# Fitting a nanobody to a bacterial plasmid stabilization protein

This site on a bacterial plasmid stabilization protein poses a mixed chemical problem. Its helices display leucines and a phenylalanine beside asparagines and glutamates, so a binder must cover greasy surface without stranding polar groups away from water or a partner.

Target sequence: MNNTTHYENVNFLRELAENLPRIMPSDNATRNAELLQRLANEELAQAEYEERVRAKVAIARADSRPGITTEQLRQQLQNRYQALRDDV

Starting nanobody (VHH): EVQLVESGGGLVQPGRSLTLSCAASGFTSSIYLMGWYRQAPGKQRELVAAILNEVTIMADSVKGRFTISRDNAKNSIYLQMNSLRPEDTALYYCAKAERYYLEAFLNGDMDYWGQGTQVTVSS

A model of the two together, with the target as the first chain:
Amino acid sequence: MNNTTHYENVNFLRELAENLPRIMPSDNATRNAELLQRLANEELAQAEYEERVRAKVAIARADSRPGITTEQLRQQLQNRYQALRDDV
Amino acid sequence: EVQLVESGGGLVQPGRSLTLSCAASGFTSSIYLMGWYRQAPGKQRELVAAILNEVTIMADSVKGRFTISRDNAKNSIYLQMNSLRPEDTALYYCAKAERYYLEAFLNGDMDYWGQGTQVTVSS
Repeated sequence: MNNTTHYENVNFLRELAENLPRIMPSDNATRNAELLQRLANEELAQAEYEERVRAKVAIARADSRPGITTEQLRQQLQNRYQALRDDV
Repeated sequence: EVQLVESGGGLVQPGRSLTLSCAASGFTSSIYLMGWYRQAPGKQRELVAAILNEVTIMADSVKGRFTISRDNAKNSIYLQMNSLRPEDTALYYCAKAERYYLEAFLNGDMDYWGQGTQVTVSS
């Protein structure tokens, strides 16, 4: 299942949960809204997991240089950049 | 090739009961939204009841009289209709969503439909 489908499902489940008191006004409405919110959170967690996997793959593909990671280089440049700005 | 086959409609007297069934095949989604819609002559199609996993949704007009349920082993949903009234007379459709949008669900713009089963409540 791709991320577009996951986010569409999250939006549907949350919108349904928000509108459930109007659609199904009953003693069960609170419990059903909570169940729908839980399903939405599970879908969101799955989408975020898949994004993290894709981000890790993208970082590994961008960092082809042995010896330092992309994060290490970025931190070095940020530190150097901050030092230069503070002299102004 | 999703297929929905309804059964259980008929002519009954007011106050009596009917059970509608809908057998579904050919779907693979982990989220499972199915429902019943009805269309009376000269009226727009309206949501009657829906089931999404463990959650059931009932229209106000049928709450307390109708119950929706699911049998996972038979891949079927059911609409138990008790205390039937003449205003329940309609063509009842089983429907299944493939894509999940609240506006489409509420307006009856579902992805798959059965052919419908007629329920007539008359003296």

All structures and binding changes here come from computer prediction, not laboratory measurement. Residues are numbered sequentially along each chain, not by an antibody scheme. Each round mutates the incumbent, the best binder so far, whose binding loops are CDR1, CDR2 and CDR3.

## Round 1

Could mutating serine 29 to asparagine and isoleucine 57 to leucine cost the binder some predicted grip? Ser29 in CDR1 has no steady partner, while Ile57 in CDR2 rests on target Leu20.

Result: No, the predicted grip tightens, and this variant becomes the incumbent. Asn29 meets target Met1 and hydrogen-bonds to target Asn9, while Leu57 covers target Leu20 and Met24. Either the new bond or the wider hydrophobic contact could be responsible.

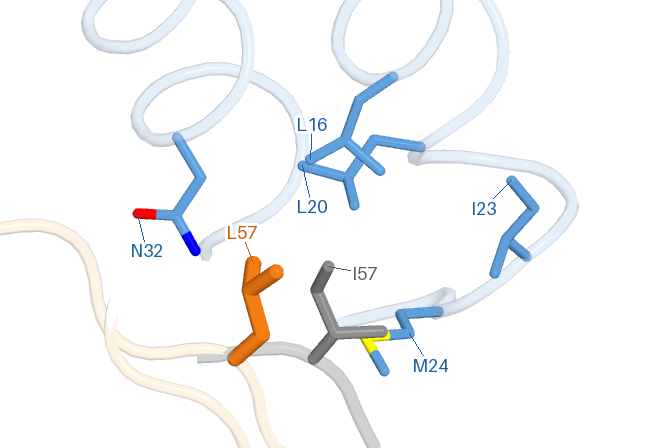
Isoleucine 57 (old side chain, gray) to leucine (new, orange), with target residues including Leu20 and Met24 in blue. These views use one predicted model apiece and draw its polar contacts as dashes; the text goes by what most predictions agree on, which may be fewer bonds.

## Round 2

How would mutating asparagine 53 to serine and tyrosine 100 to leucine change modelled engagement? Asn53 in CDR2 lies against target Leu39, and Tyr100 in CDR3 against target Phe12.

Result: Modelled engagement weakens, and the incumbent stays. Both replacements keep those partners, and Leu100 adds target Asn9, but binder Ser30 and Ile31 lose contacts. The smaller side chains may seat CDR1 differently, though neither can be blamed alone.

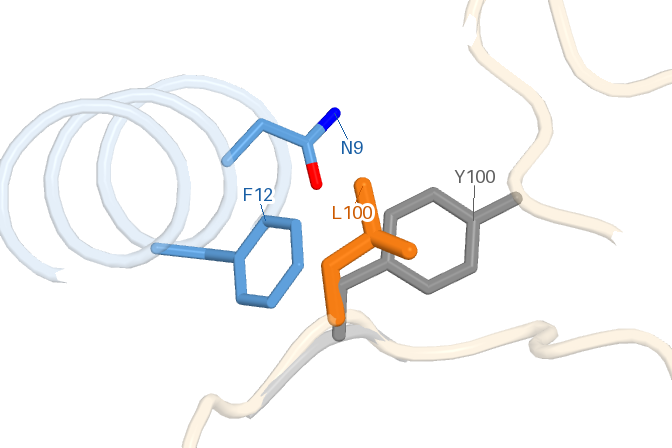
Tyrosine 100 to leucine, beside target Asn9 and Phe12.

## Round 3

Does mutating leucine 102 to lysine give better predicted affinity than the incumbent has? This CDR3 leucine spans target Phe12, Glu15 and Leu16.

Result: No, predicted affinity is poorer. Lys102 only grazes target Glu15. A new salt bridge from binder Glu103 to target Arg22 apparently cannot repay the loss of leucine's close fit.

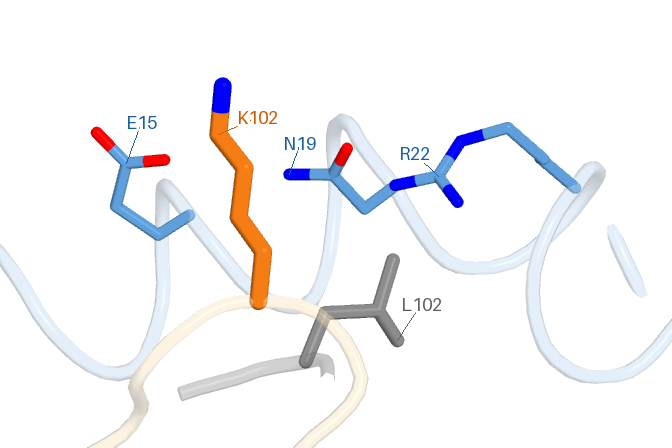
Leucine 102 to lysine near target Glu15, Asn19 and Arg22, with the old binder overlaid on the new pose.

## Round 4

Could mutating leucine 33 to phenylalanine loosen the computed grip? Leu33 in CDR1 touches target Phe12.

Result: Yes, the computed grip loosens. Phe33 still reaches target Phe12, but binder Phe105 no longer does, and binder Lys63 leaves target Ser26. The larger ring may crowd a patch that several side chains share.

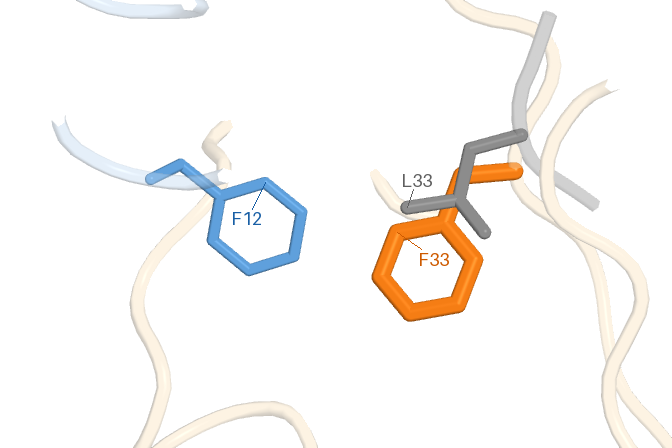
Leucine 33 to phenylalanine, beside target Phe12.

## Round 5

How would mutating isoleucine 31 to threonine affect predicted engagement? Ile31 in CDR1 sits against target Asn9, Leu13 and Glu43.

Result: Predicted engagement weakens greatly. Thr31 finds no lasting partner, and its binder neighbours Asn29 and Ser30 lose hydrogen bonds to the target. Isoleucine's nonpolar bulk probably anchors this stretch of the loop.

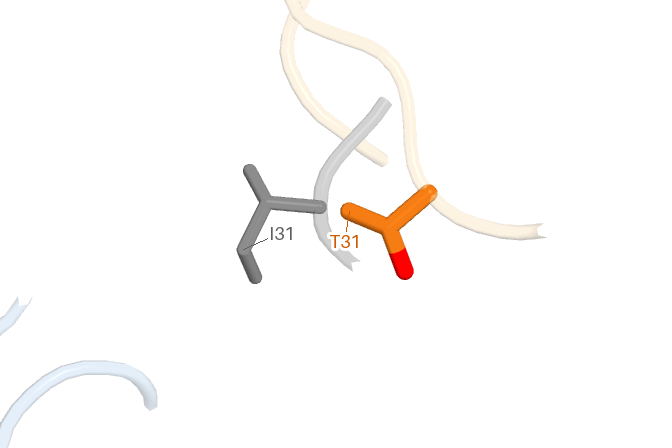
Isoleucine 31 to threonine, with the old binder overlaid on the new pose and no target residue near enough to draw.

## Round 6

Does mutating leucine 52 to phenylalanine improve expected affinity? Leu52 in CDR2 nestles among target Phe12, Leu13 and Leu36.

Result: No, expected affinity falls. Phe52 retains only target Leu13, and CDR1 loses hydrogen bonds to target Asn9 and Glu43. The ring is suitably greasy but seems too bulky for this space.

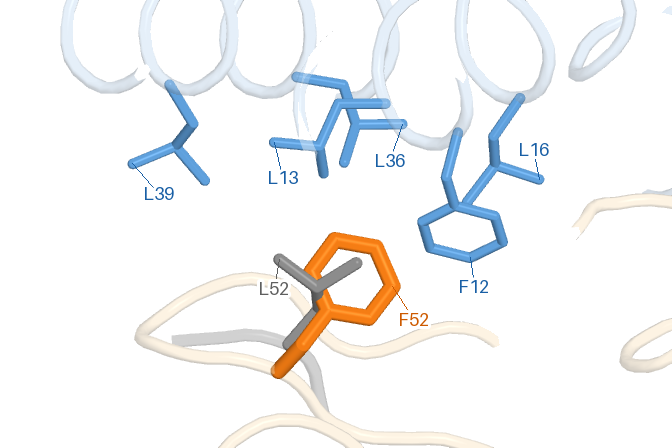
Leucine 52 to phenylalanine, among target Phe12, Leu13, Leu16, Leu36 and Leu39.

## Round 7

Could mutating asparagine 29 to histidine cost some modelled grip? Asn29 touches target Met1 and hydrogen-bonds to target Asn9.

Result: Yes, the modelled grip slackens. His29 merely brushes target Met1, the bond is gone, and binder Ser30 and Phe105 also lose contacts. Histidine can form hydrogen bonds, but its ring probably cannot reproduce the amide's geometry.

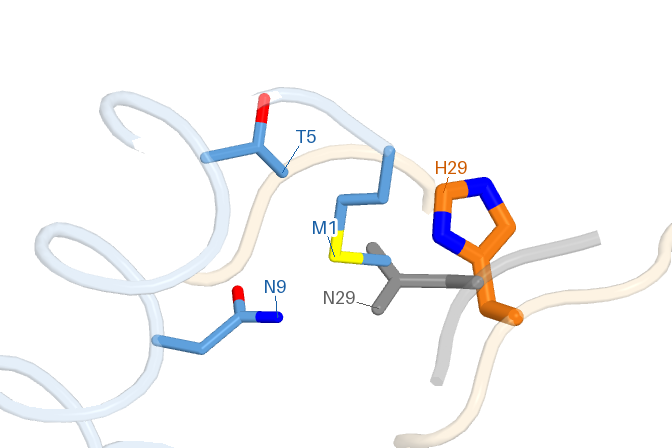
Asparagine 29 to histidine, near target Met1, Thr5 and Asn9.

## Round 8

How would mutating alanine 59 to isoleucine change computed engagement? Ala59 in CDR2 only skims target Met24.

Result: Computed engagement is about unchanged, and the incumbent keeps alanine. Ile59 makes no consistent contact, suggesting that extra hydrophobic bulk achieves little at this fringe.

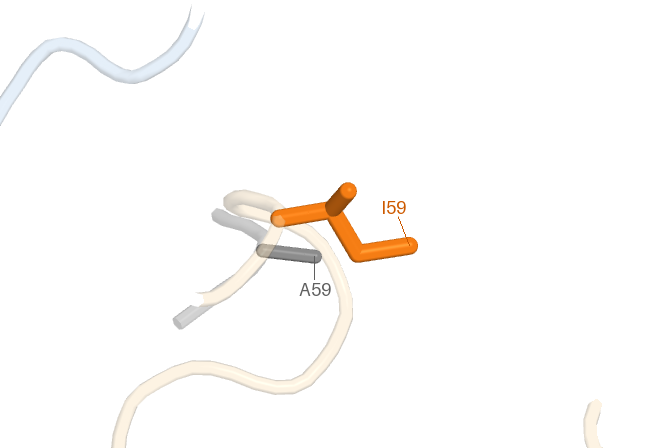
Alanine 59 to isoleucine, with no target residue near enough to draw.

## Round 9

Does mutating leucine 102 to tyrosine and phenylalanine 105 to tyrosine raise predicted affinity? Both CDR3 residues touch target Phe12, and Leu102 also meets target Glu15 and Leu16.

Result: No, predicted affinity is far poorer. The binder cannot be placed reliably, so its new contacts are unknown. Added bulk and hydroxyl groups may suit this largely greasy patch badly, but the mutations' effects cannot be separated.

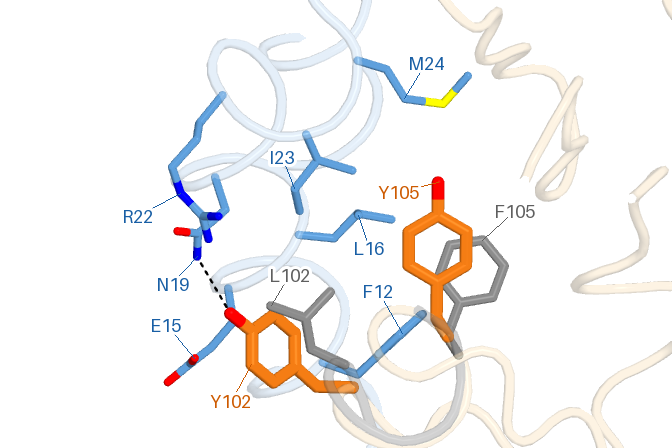
Leucine 102 and phenylalanine 105 each to tyrosine, with target residues including Phe12, Glu15 and Leu16.

## Round 10

Could mutating leucine 33 to isoleucine and asparagine 53 to leucine reduce the expected grip? Leu33 leans on target Phe12, and Asn53 on target Leu39.

Result: Yes, the expected grip loosens sharply. No trustworthy arrangement of the complex emerges, so contacts cannot explain the loss or assign it to either mutation.

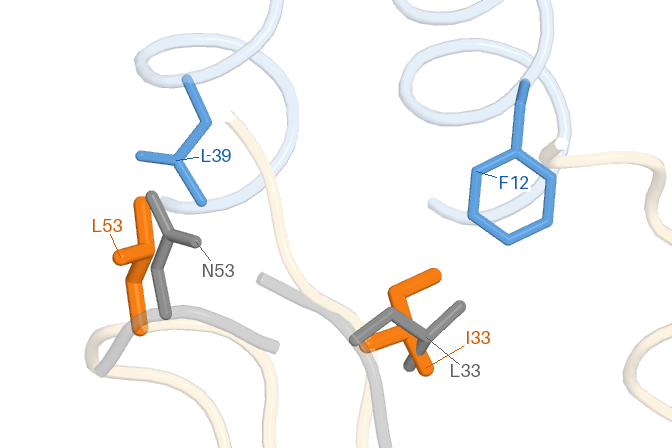
Leucine 33 to isoleucine and asparagine 53 to leucine, with target Phe12 and Leu39.

## Round 11

How would mutating tyrosine 101 to arginine alter modelled engagement? Tyr101 in CDR3 lies against target Glu8 and hydrogen-bonds to it.

Result: Modelled engagement strengthens, and Arg101 joins the incumbent. It makes only glancing contact with target Phe12, so contacts do not explain the gain. Its positive charge might complement the glutamates on this helix from a distance.

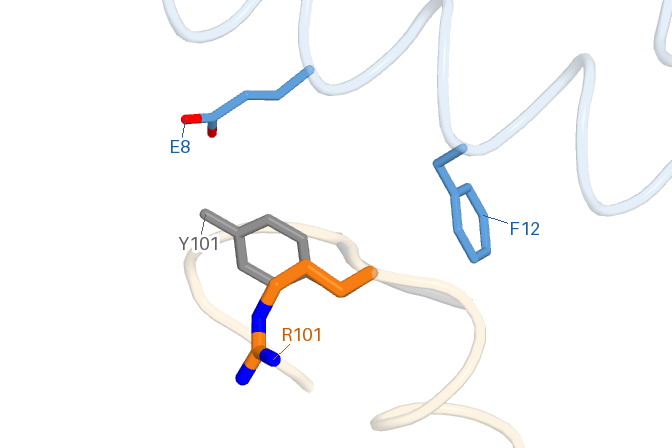
Tyrosine 101 to arginine, near target Glu8 and Phe12.

## Round 12

Does mutating arginine 99 to lysine give better computed affinity? Arg99 in CDR3 forms a salt bridge with target Glu8.

Result: No, computed affinity is much poorer. Lys99 holds no steady contact, and binder Phe105 slips off target Phe12. Since the charge is preserved, arginine's longer reach and forked hydrogen-bonding tip are probably what matter.

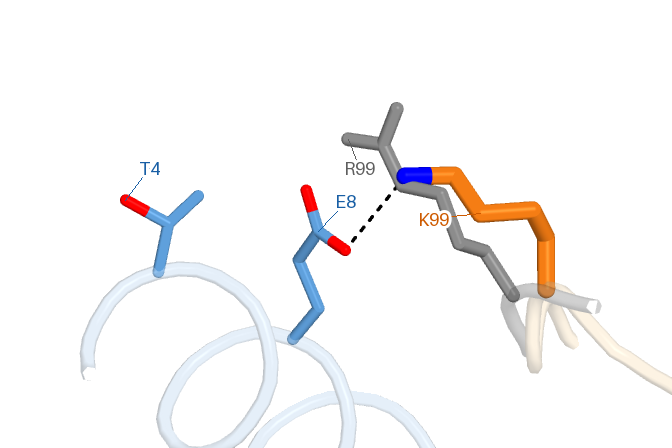
Arginine 99 to lysine, near target Thr4 and Glu8.

## Round 13

Could mutating leucine 102 to isoleucine cost some predicted grip? Leu102 lies across target Phe12, Glu15 and Leu16.

Result: Yes, the predicted grip loosens greatly. Ile102 touches the same residues, so the contacts leave this unexplained. Isoleucine branches closer to the backbone, which may strain the loop or spoil the fit.

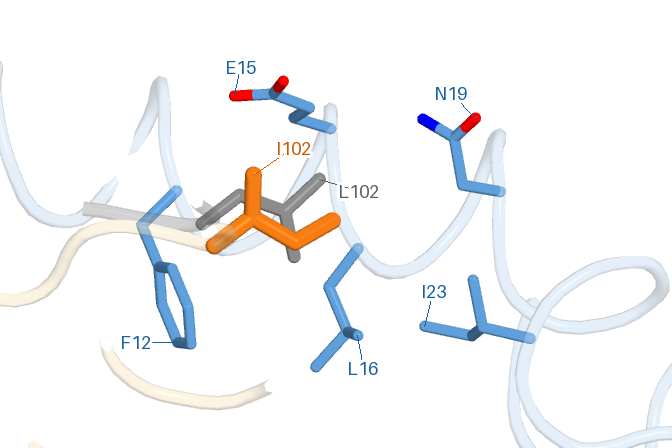
Leucine 102 to isoleucine, with target residues including Phe12, Glu15 and Leu16.

## Round 14

How would mutating leucine 52 to isoleucine change expected engagement? Leu52 contacts target Phe12, Leu13 and Leu36.

Result: Expected engagement strengthens, and Ile52 is carried forward. It keeps target Phe12 and Leu36 while giving up Leu13. Binder Leu57, Tyr100 and Phe105 now also reach target Asn32, Asn9 and Leu16, respectively. The altered branching may let CDR2 and CDR3 settle closer.

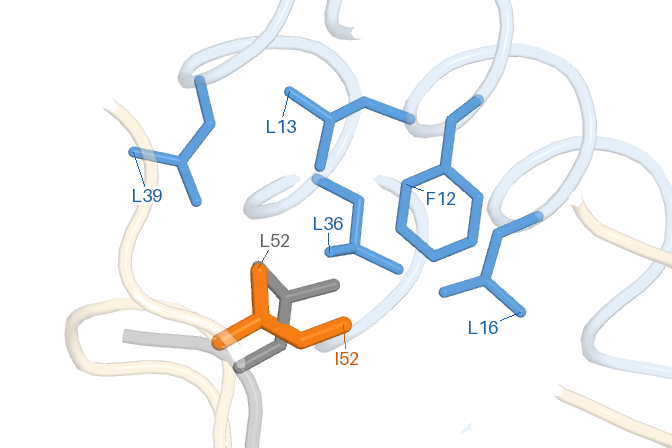
Leucine 52 to isoleucine, among target Phe12, Leu13, Leu16, Leu36 and Leu39.

## Round 15

Does mutating asparagine 29 to phenylalanine improve on the incumbent's predicted affinity? Asn29 hydrogen-bonds to target Asn9.

Result: No, predicted affinity drops steeply. Phe29 has no stable partner, binder Ile52 loses target Phe12, and binder Lys63 loses target Ser26. As with histidine, the missing amide hydrogen bond is a likely cause.

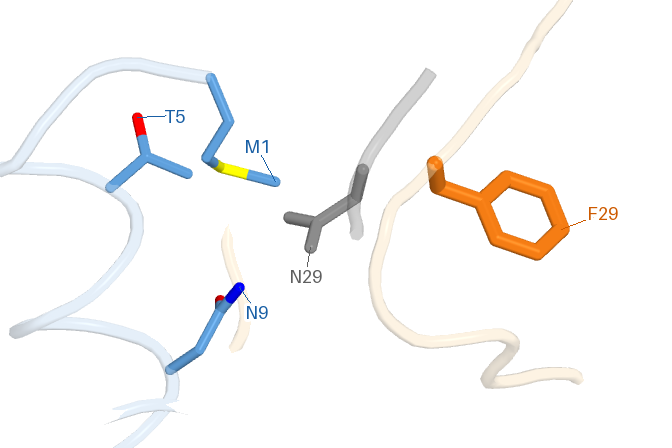
Asparagine 29 to phenylalanine, near target Met1, Thr5 and Asn9.

## Round 16

Could mutating asparagine 29 to tyrosine and asparagine 53 to alanine loosen the modelled grip? Asn29 bonds to target Asn9, while Asn53 rests on target Leu39.

Result: Yes, the modelled grip is far looser. Ala53 keeps its partner, but Tyr29 makes no steady contact, and binder Ser30 and Ile31 lose contacts too. This fits the other rings tried at position 29, although the alanine may contribute.

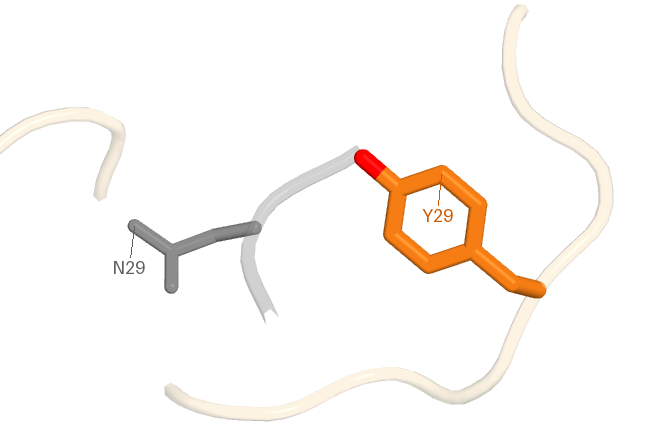
Asparagine 29 to tyrosine, with the old binder overlaid on the new pose and no target residue near enough to draw.

## Round 17

How would mutating isoleucine 52 to leucine and asparagine 53 to glutamate affect computed engagement? Ile52 touches target Phe12 and Leu36, and Asn53 touches target Leu39.

Result: Computed engagement weakens greatly. Both new residues lie against target Leu39, and binder Leu57 and Tyr100 lose the contacts gained in round 14. Undoing that round's mutation and placing a charge against a leucine may both contribute.

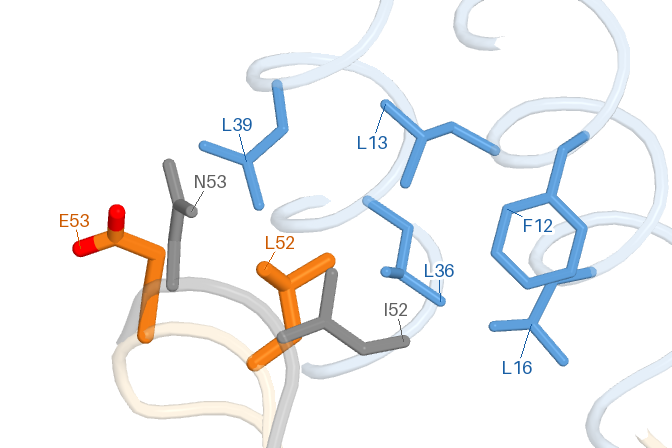
Isoleucine 52 to leucine and asparagine 53 to glutamate, with target residues including Phe12, Leu36 and Leu39.

## Round 18

Does mutating tyrosine 100 to isoleucine and phenylalanine 105 to arginine give better expected affinity? Tyr100 covers target Asn9 and Phe12, while Phe105 covers target Phe12 and Leu16.

Result: No, expected affinity is far poorer. Ile100 keeps only target Phe12, Arg105 finds no lasting partner, the binder shifts, and CDR1 loses hydrogen bonds. Removing both rings probably disrupts the hydrophobic cluster, though each mutation's share is unknown.

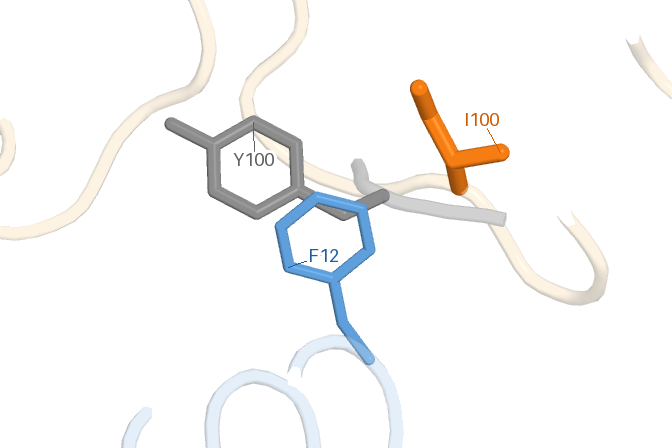
Tyrosine 100 to isoleucine beside target Phe12, with the old binder overlaid on the new pose.

## Which design ranks highest?

The round 14 design does, with a confidently modelled interface and far better predicted binding than the start. It carries serine 29 to asparagine, leucine 52 to isoleucine, isoleucine 57 to leucine and tyrosine 101 to arginine.

Final sequence: EVQLVESGGGLVQPGRSLTLSCAASGFTNSIYLMGWYRQAPGKQRELVAAIINEVTLMADSVKGRFTISRDNAKNSIYLQMNSLRPEDTALYYCAKAERYRLEAFLNGDMDYWGQGTQVTVSS

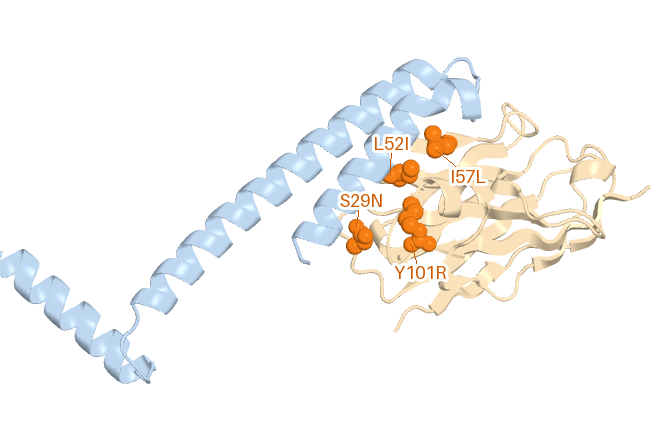
The whole final complex, with the target pale blue, the binder pale orange and side chains that differ from the start as orange spheres.

## What does this target want from a binder?

The predictions favor a closely fitted hydrophobic cluster around target Phe12, built from binder Leu33, Ile52 and Leu102 and the rings of Tyr100 and Phe105. Shape matters locally: isoleucine outranks leucine at position 52, while leucine is strongly preferred at 102. Binder Val55, Leu57 and Leu106 extend the nonpolar cover, though none was tested alone.

Around that cluster, the predictions favor specific polar partners: binder Asn29 for target Asn9, and binder Arg99 for target Glu8. Nonpolar Ile31 appears to steady CDR1, including the bond from its Ser30 to target Glu43. Arginine is preferred to tyrosine at binder position 101, for uncertain reasons.

They disfavor rings at binder positions 29, 33 and 52, threonine at 31, and lysine at 99 or 102. Replacements of binder Asn53, Tyr100 and Phe105 also fare worse, but only ever appear in paired mutations, so avoiding them is more tentative advice.